# Mutational analysis of a minibinder against an integron gene cassette protein

The target was an integron gene cassette protein from Pseudomonadota.

Target sequence: MSYDLIVYLKRNVMPSPEAWRAAIVEAGFPVALDSEFDMDTFSGFLPCPVRGEISGFEYYASNVSSEDVEEMQLAPGTDFSVQFCIGSRPLELVSAIAASSVLAAMTGGSLDDPQTGESVLADSAIGWARHQLAQAEA

Starting binder sequence: NPPPLTPAEGYRDFFLRAIRRWRAAGDLTEGQARDFEALLEEVAARDDDDDWNEFARELEAAHERGRQ

The two are predicted to dock like this:
């Protein structure tokens, strides 16, 4: 019963946690990413309060092989992925959608929703996220 | 290899780091920091969303008062 979002990107443009947190705020999301973790080695639940209320998602980073790039038709040069596993707490979808969309946008990457089969490119990621969150609030 | 952090472990670590950072900055007194660390252990053990959110509000209010 997991809900996942996956961002595919080039490792060499992966932002620092501080830059990622700042970009989330600049995009207008009320989401405060934890900025004191190692993007390459951290795994598990990453706290990410929404408007000061507890939220977060499981964070898993992985290498992406050239075989996967071909099979999934990912952008050339993609070699890294970040998986956001969303739990059952009410605000966990909010924090995960905001964080994943901004990561895709700031890296020139792509965001996949395996549950719907939807794939969103960097230029559309933040707009997609705003639409998703507006629908959830309606 | 150590297992991935659970939500309760993640938030315990998150708030502990905040308390210690704010004590070091002078935004919390030594006594406030000790009291918040003790309360954090109780809140983490119960792992109840309302308790977590109350803790977060109280800590933020204390930080804001000390930062001024």
């Amino acid at each position: 019963m997991s809900y996942d979002l996956i961002v595919y990107l080039k490792r060499n443009v992966m932002p620092s946690p501080e830059a990622w947190r700042a970009a989330i705020v600049e995009a207008g999301f009320p989401v405060a990413l934890d900025s004191e973790f190692d993007m390459d080695t951290f795994s598990g639940f990453l706290p990410c309060p929404v408007r000061g209320e507890i939220s977060g998602f499981e964070y898993y980073a992985s290498n992406v092989s050239s075989e996967d790039v071909e099979e999934m038709q990912l952008a050339p040069g993609t070699d890294f992925s970040v998986q956001f596993c969303i739990g059952s707490r009410p605000l966990e979808l909010v924090s995960a959608i905001a964080a994943s969309s901004v990561l895709a946008a700031m890296t020139g990457g792509s965001l996949d929703d395996p549950q719907t089969g939807e794939s969103v490119l960097a230029d559309s990621a933040i707009g997609w996220a705003r639409h998703q969150l507006a629908q959830a609030e309606a | 290899n150590p297992p991935p952090l659970t939500p309760a472990e993640g938030y315990r670590d998150f708030f502990l780091r905040a308390i210690r950072r704010w004590r070091a900055a002078g935004d919390l007194t030594e006594g406030q920091a000790r009291d918040f660390e003790a309360l954090l252990e109780e809140v983490a053990a119960r792992d109840d969303d309302d308790d977590w959110n109350e803790f977060a509000r109280e800590l933020e209010a204390a930080h804001e008062r000390g930062r001024q």

All structures and outcomes described here were computational predictions, not laboratory measurements.

## Trial 1: R23A

For R23A, the predicted consequence was that binding held at about the level of the starting design. Neither the arginine nor the alanine, in helix 1 of the binder, made a consistent contact with the target, which probably explains why the long, charged side chain was dispensable. The starting design remained the parent, the best design so far and the basis for the next trial.

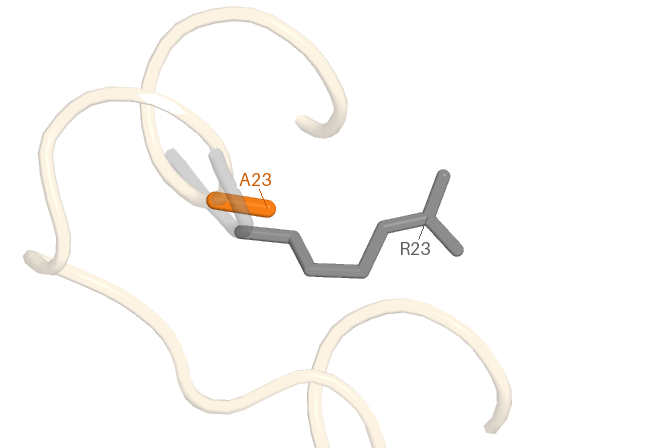
R23A, with no target residue near enough to draw; close-ups show the old side chain in gray, the new one in orange and target residues in blue. Dashes in these pictures mark polar contacts in a single prediction; the text follows the consensus of the predictions, so the two can differ.

## Trial 2: P7I/R21V

Predicted binding after P7I/R21V was reduced. In helix 1 of the parent, P7 rested against target F45, and R21 formed a salt bridge with target E36. The variant could not be placed reliably on the target. Valine cannot pair with a carboxylate, so loss of the bridge was a plausible cause, although its effect could not be separated from that of replacing the proline. Neither mutation was kept.

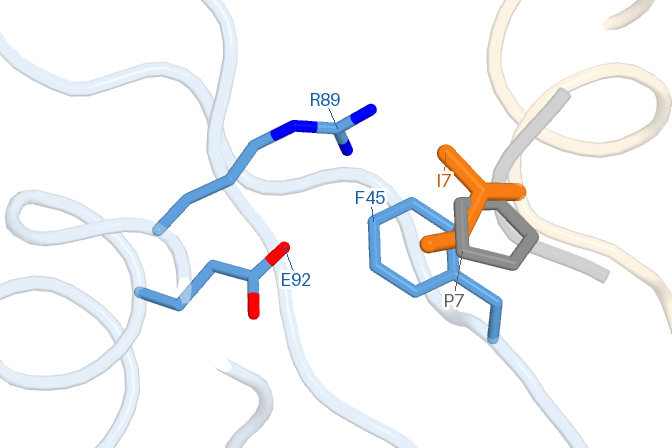
P7I with target residues F45, R89 and E92.

## Trial 3: F14I

Once F14I was introduced, binding was expected to decrease relative to the parent. F14, in binder helix 1, lay against target D34, P47 and P49, whereas the isoleucine variant had no dependable binding orientation. Aromatic rings stack well on prolines, and a shorter, branched side chain probably could not cover both. F14 was retained.

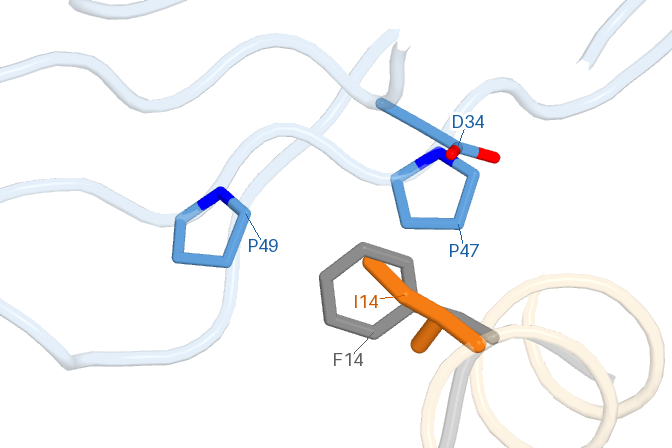
F14I beside target D34, P47 and P49.

## Trial 4: D49E

With D49E, modelled binding was essentially unchanged. The aspartate in binder helix 3 touched target I54 and R89 and formed a salt bridge with the latter. Glutamate preserved the bridge and the I54 contact, though not the packing against R89. The position appeared to tolerate a longer side chain of the same charge, and the parent stayed as it was.

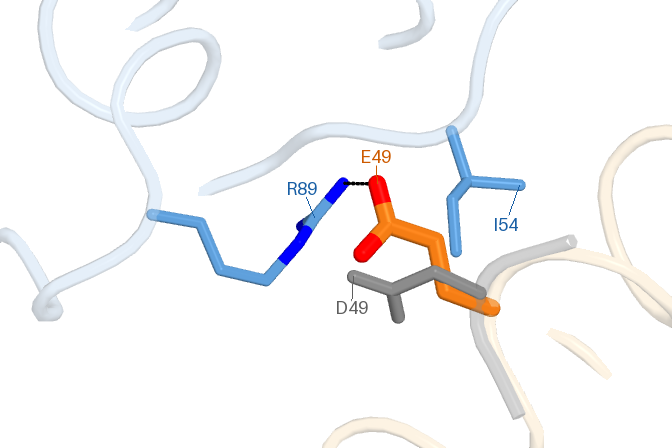
D49E with target I54 and R89.

## Trial 5: G10F/N53W

Computed binding after G10F/N53W was greatly reduced. G10, in binder helix 1, had only grazed target F45 and P47, while N53 in helix 3 contacted target E53 and I54 and hydrogen-bonded to the I54 backbone. No reliable complex emerged for the variant. Either ring may have crowded the interface, and tryptophan may also have broken the hydrogen bond. Both mutations were discarded.

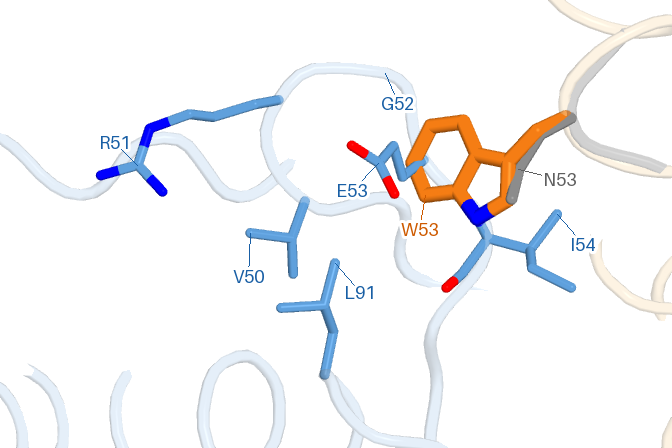
N53W, overlaid on the parent's pose, with target V50, R51, G52, E53, I54 and L91.

## Trial 6: N53H

When N53H was considered, binding was expected to fall below that of the parent. The variant's placement was too uncertain for contacts to be assigned. Histidine can form hydrogen bonds, but its ring may not have reproduced the geometry with which the asparagine amide met the backbone of target I54. A preference for a compact amide would also fit the preceding trial, and the binder kept N53.

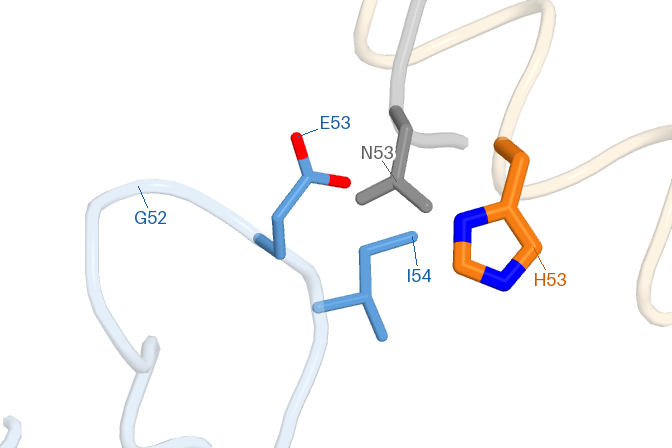
N53H next to target G52, E53 and I54.

## Trial 7: A56F

In the case of A56F, predicted binding improved. The alanine in binder helix 3 had scarcely reached target G52, whereas phenylalanine lay across target P49, G52 and E53. A proline ring and the exposed backbone around a glycine offer good surfaces for a flat aromatic group, so the gain probably came from covering more of this loop. The A56F variant became the parent.

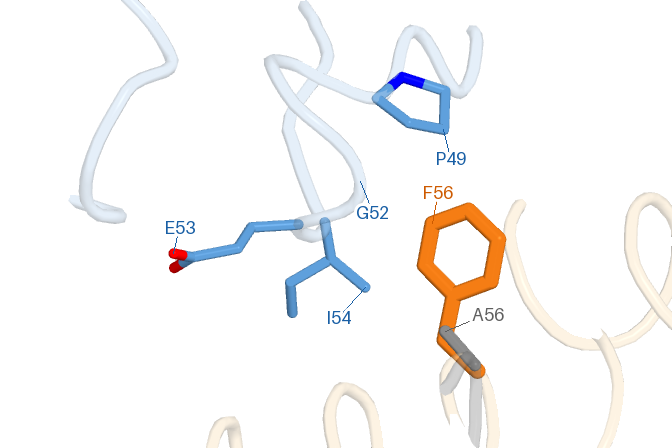
A56F with target P49, G52, E53 and I54.

## Trial 8: F14Y/R17Y

Binding after F14Y/R17Y was predicted to be much weaker. In helix 1 of the parent, F14 contacted target D34, P47 and P49, and R17 formed salt bridges with target D34 and E36. The variant had no well-defined position on the target. Tyrosine at 17 removed a positive charge facing two acids, while tyrosine at 14 added a hydroxyl that may have been difficult to bury. Either could have been responsible, and neither was carried forward.

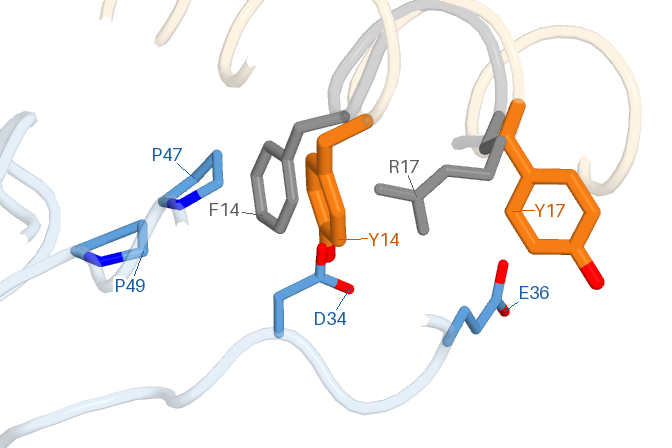
F14Y/R17Y, superimposed on the parent's pose, with target D34, E36, P47 and P49.

## Trial 9: L5F/R17P

Once L5F/R17P was made, binding was expected to drop far below the parent's. L5, in the binder's N-terminal loop, had leaned on target F42 and formed main-chain hydrogen bonds with target S43 and F45. The new contacts could not be established. Proline removed the charge at 17 and probably distorted helix 1, since it lacks a backbone amide hydrogen; the larger residue at 5 may also have displaced the loop. The parent was retained.

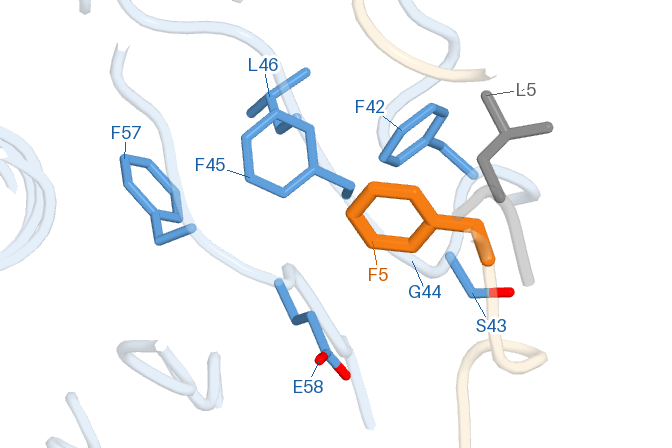
L5F, laid onto the parent's pose, with target residues including F42, S43, G44 and F45.

## Trial 10: Y11S

The predicted consequence of Y11S was far poorer binding. Y11, in binder helix 1, had packed against target F45, P47, I54 and S55 and hydrogen-bonded to the S55 backbone. Serine merely brushed target F45, P47 and R89.

Elsewhere, binder P4 gained contact with target S43 and binder F15 with target I54, but binder D49 and N53 both lost their packing on I54, and N53 also lost that on target E53. Serine was apparently too small and polar for this largely hydrophobic patch, and it was not kept.

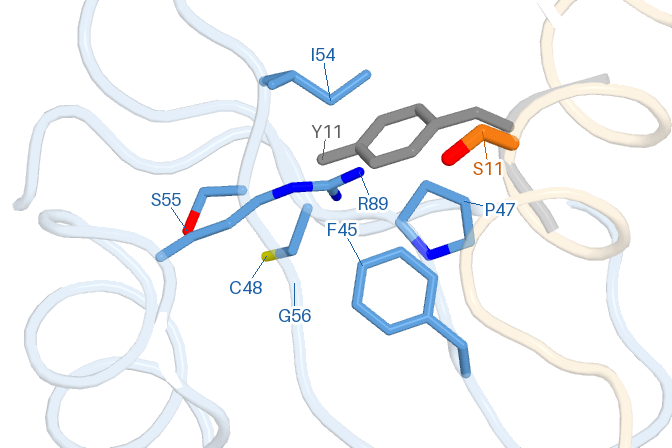
Y11S among target residues including F45, P47, I54, S55 and R89.

## Trial 11: P3H/Y11L

Modelled binding after P3H/Y11L was improved. Leucine preserved the packing against target F45, P47 and I54 but gave up both interactions with S55. Target I54 gained binder F15 as a packing partner and lost binder D49 and N53. In the binder's N-terminal loop, H3 lightly touched target S43, where proline had made no lasting contact.

The tyrosine's hydrogen bond thus appeared dispensable, and comparison with Y11S suggested that hydrophobic bulk mattered more. Neither mutation was tested alone, however, so the gain belonged to the pair. Both joined A56F in the new parent.

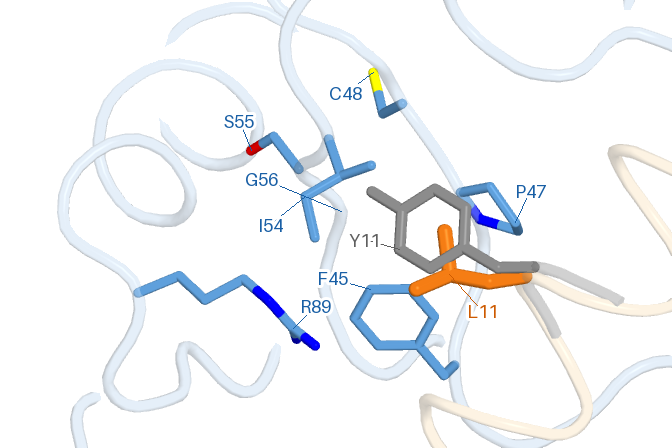
Y11L with target residues including F45, P47, I54 and S55.

## Trial 12: P2Q/D49G

With P2Q/D49G in place, binding was expected to decrease relative to the parent. Glutamine in the binder's N-terminal loop lost a marginal contact with target T41. Glycine at 49 lost the salt bridge to target R89 and hardly reached that residue, although binder N53 and F56 gained packing against target I54. Given that D49E had been tolerated, the missing charge was a likely cause, perhaps compounded by glycine's tendency to loosen helices. An effect of P2Q could not be excluded, and the pair was dropped.

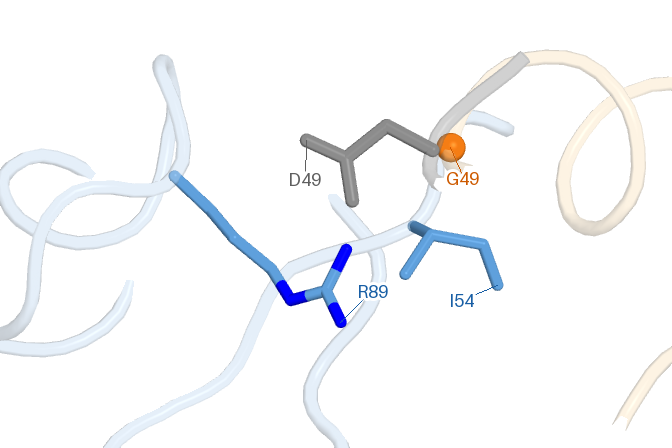
D49G beside target I54 and R89.

## Trial 13: T6V

For T6V, predicted binding worsened sharply. Binder T6 had made only a glancing contact with target F45, and the variant gave no trustworthy arrangement, so the contacts did not explain the result. A threonine just before a helix often caps it through its hydroxyl, which valine lacks, and T6 may have supported helix 1 in this way. The threonine stayed.

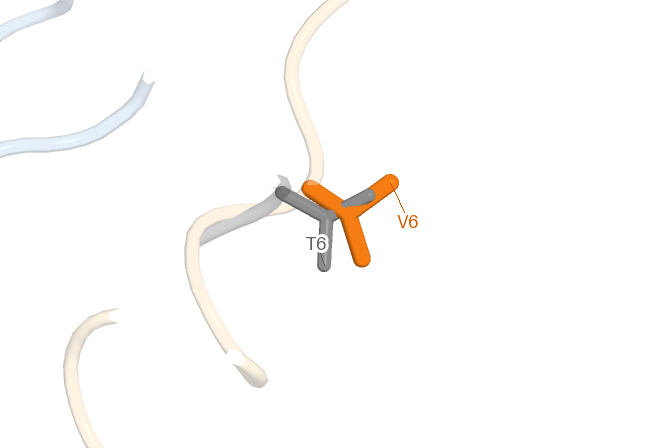
T6V, overlaid on the parent's pose, with no target residue close enough to be shown.

## Trial 14: R17S/F56R

Computed binding after R17S/F56R was much reduced. In the parent, R17 paired with target D34 and E36, while F56 covered target P49, G52 and E53. The variant could not be positioned with confidence. Serine cannot form those salt bridges, and a flexible, charged arginine was probably a poor substitute for the ring. Their separate costs remained unknown, and neither was adopted.

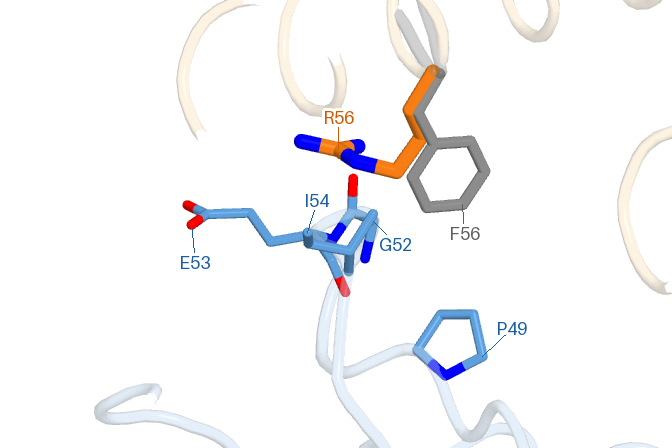
F56R, superimposed on the parent's pose, with target P49, G52, E53 and I54.

## Trial 15: F14Q

Once F14Q was considered, binding was expected to fall steeply relative to the parent. Of the phenylalanine's target partners, D34, P47 and P49, glutamine retained only P47. Binder N53 also replaced binder F15 in packing against target I54. Together with F14I, this suggested that the site favored a broad, nonpolar ring over either a branched or a polar side chain. The parent was unchanged.

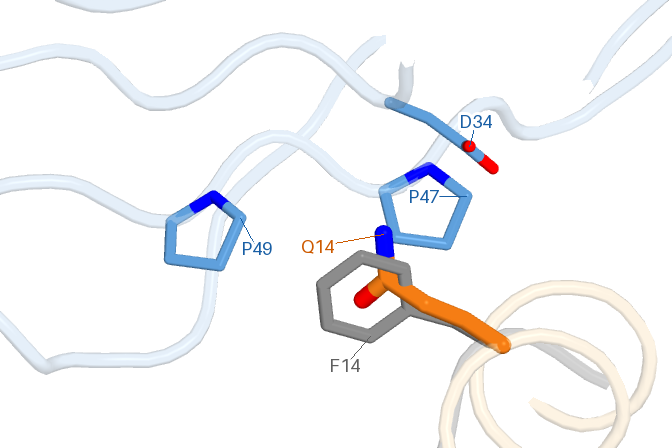
F14Q with target D34, P47 and P49.

## Trial 16: P7R/D13S

In the case of P7R/D13S, predicted binding improved. At the start of binder helix 1, arginine kept the proline's contact with target F45, added packing against target R89 and formed a salt bridge with target E92. These gains may have outweighed repulsion from the nearby positive charge of R89. Binder position 13 had no persistent target contact before or after, although an indirect contribution from D13S remained possible. Both mutations entered the parent.

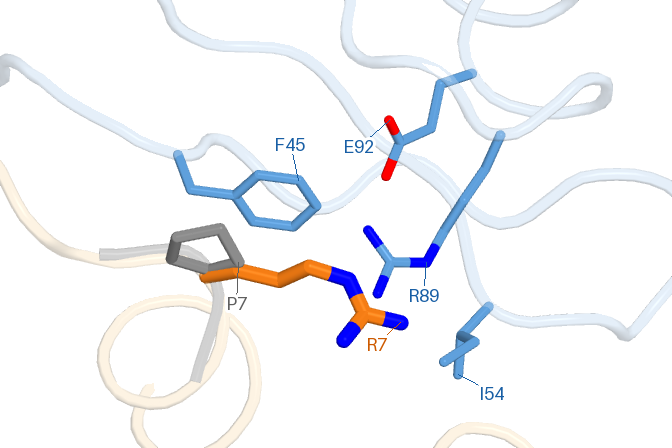
P7R with target F45, I54, R89 and E92.

## Trial 17: R7I/L11W

Binding after R7I/L11W was predicted to be reduced. Isoleucine still touched target F45 but lost the R89 contact and the E92 salt bridge. Tryptophan kept the leucine's partners and additionally reached target P49 and S55, while binder D49 and N53 replaced binder F15 against target I54. Broader contact at position 11 was therefore not sufficient; the lost bridge, crowding by the indole ring, or both may have been responsible. Neither mutation was retained.

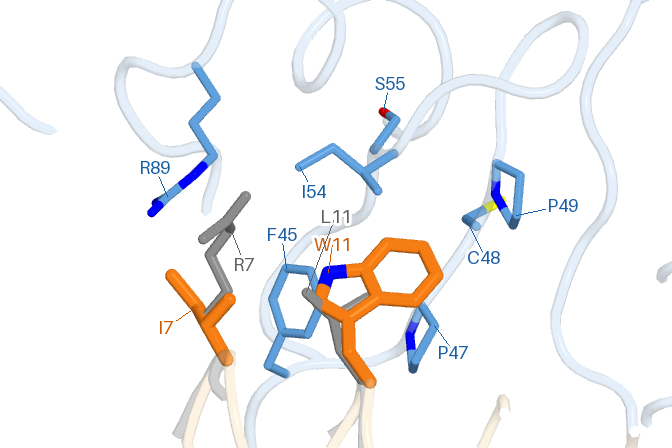
R7I/L11W with target residues including F45, P47, P49, I54, S55 and R89.

## P3H/P7R/Y11L/D13S/A56F and the target's preferences

The best design overall carried P3H/P7R/Y11L/D13S/A56F. Its interface was modelled with confidence, and its predicted binding was far better than that of the starting design.

Final binder sequence: NPHPLTRAEGLRSFFLRAIRRWRAAGDLTEGQARDFEALLEEVAARDDDDDWNEFFRELEAAHERGRQ

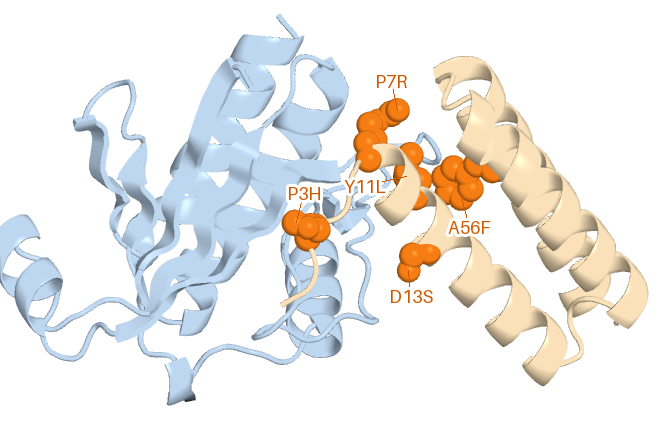
The final complex, with the target in pale blue, the binder in pale orange and side chains that differ from the start as orange spheres.

The predictions favored a hydrophobic center over target F45, P47, P49 and I54. Binder position 14 did best with phenylalanine, and a second phenylalanine at 56 extended coverage to target G52 and E53. Position 11 appeared to need hydrophobic bulk, which leucine supplied in the best design, while binder F15 and W52 lay against target I54.

Around this center, the favored designs matched the target's charges: binder R17 with target D34 and E36, binder R21 with E36, binder R7 with target E92, and an acid at binder position 49 with target R89. They also kept hydrogen bonds from binder L5 and N53 to the target's backbone, together with threonine at position 6.

The single mutations argued against serine at binder position 11, isoleucine or glutamine at 14, histidine at 53 and valine at 6. Less directly, the paired mutations argued against placing large rings at 10 or 53, replacing the ring at 56 with arginine, and removing the charges at 7, 17, 21 or 49.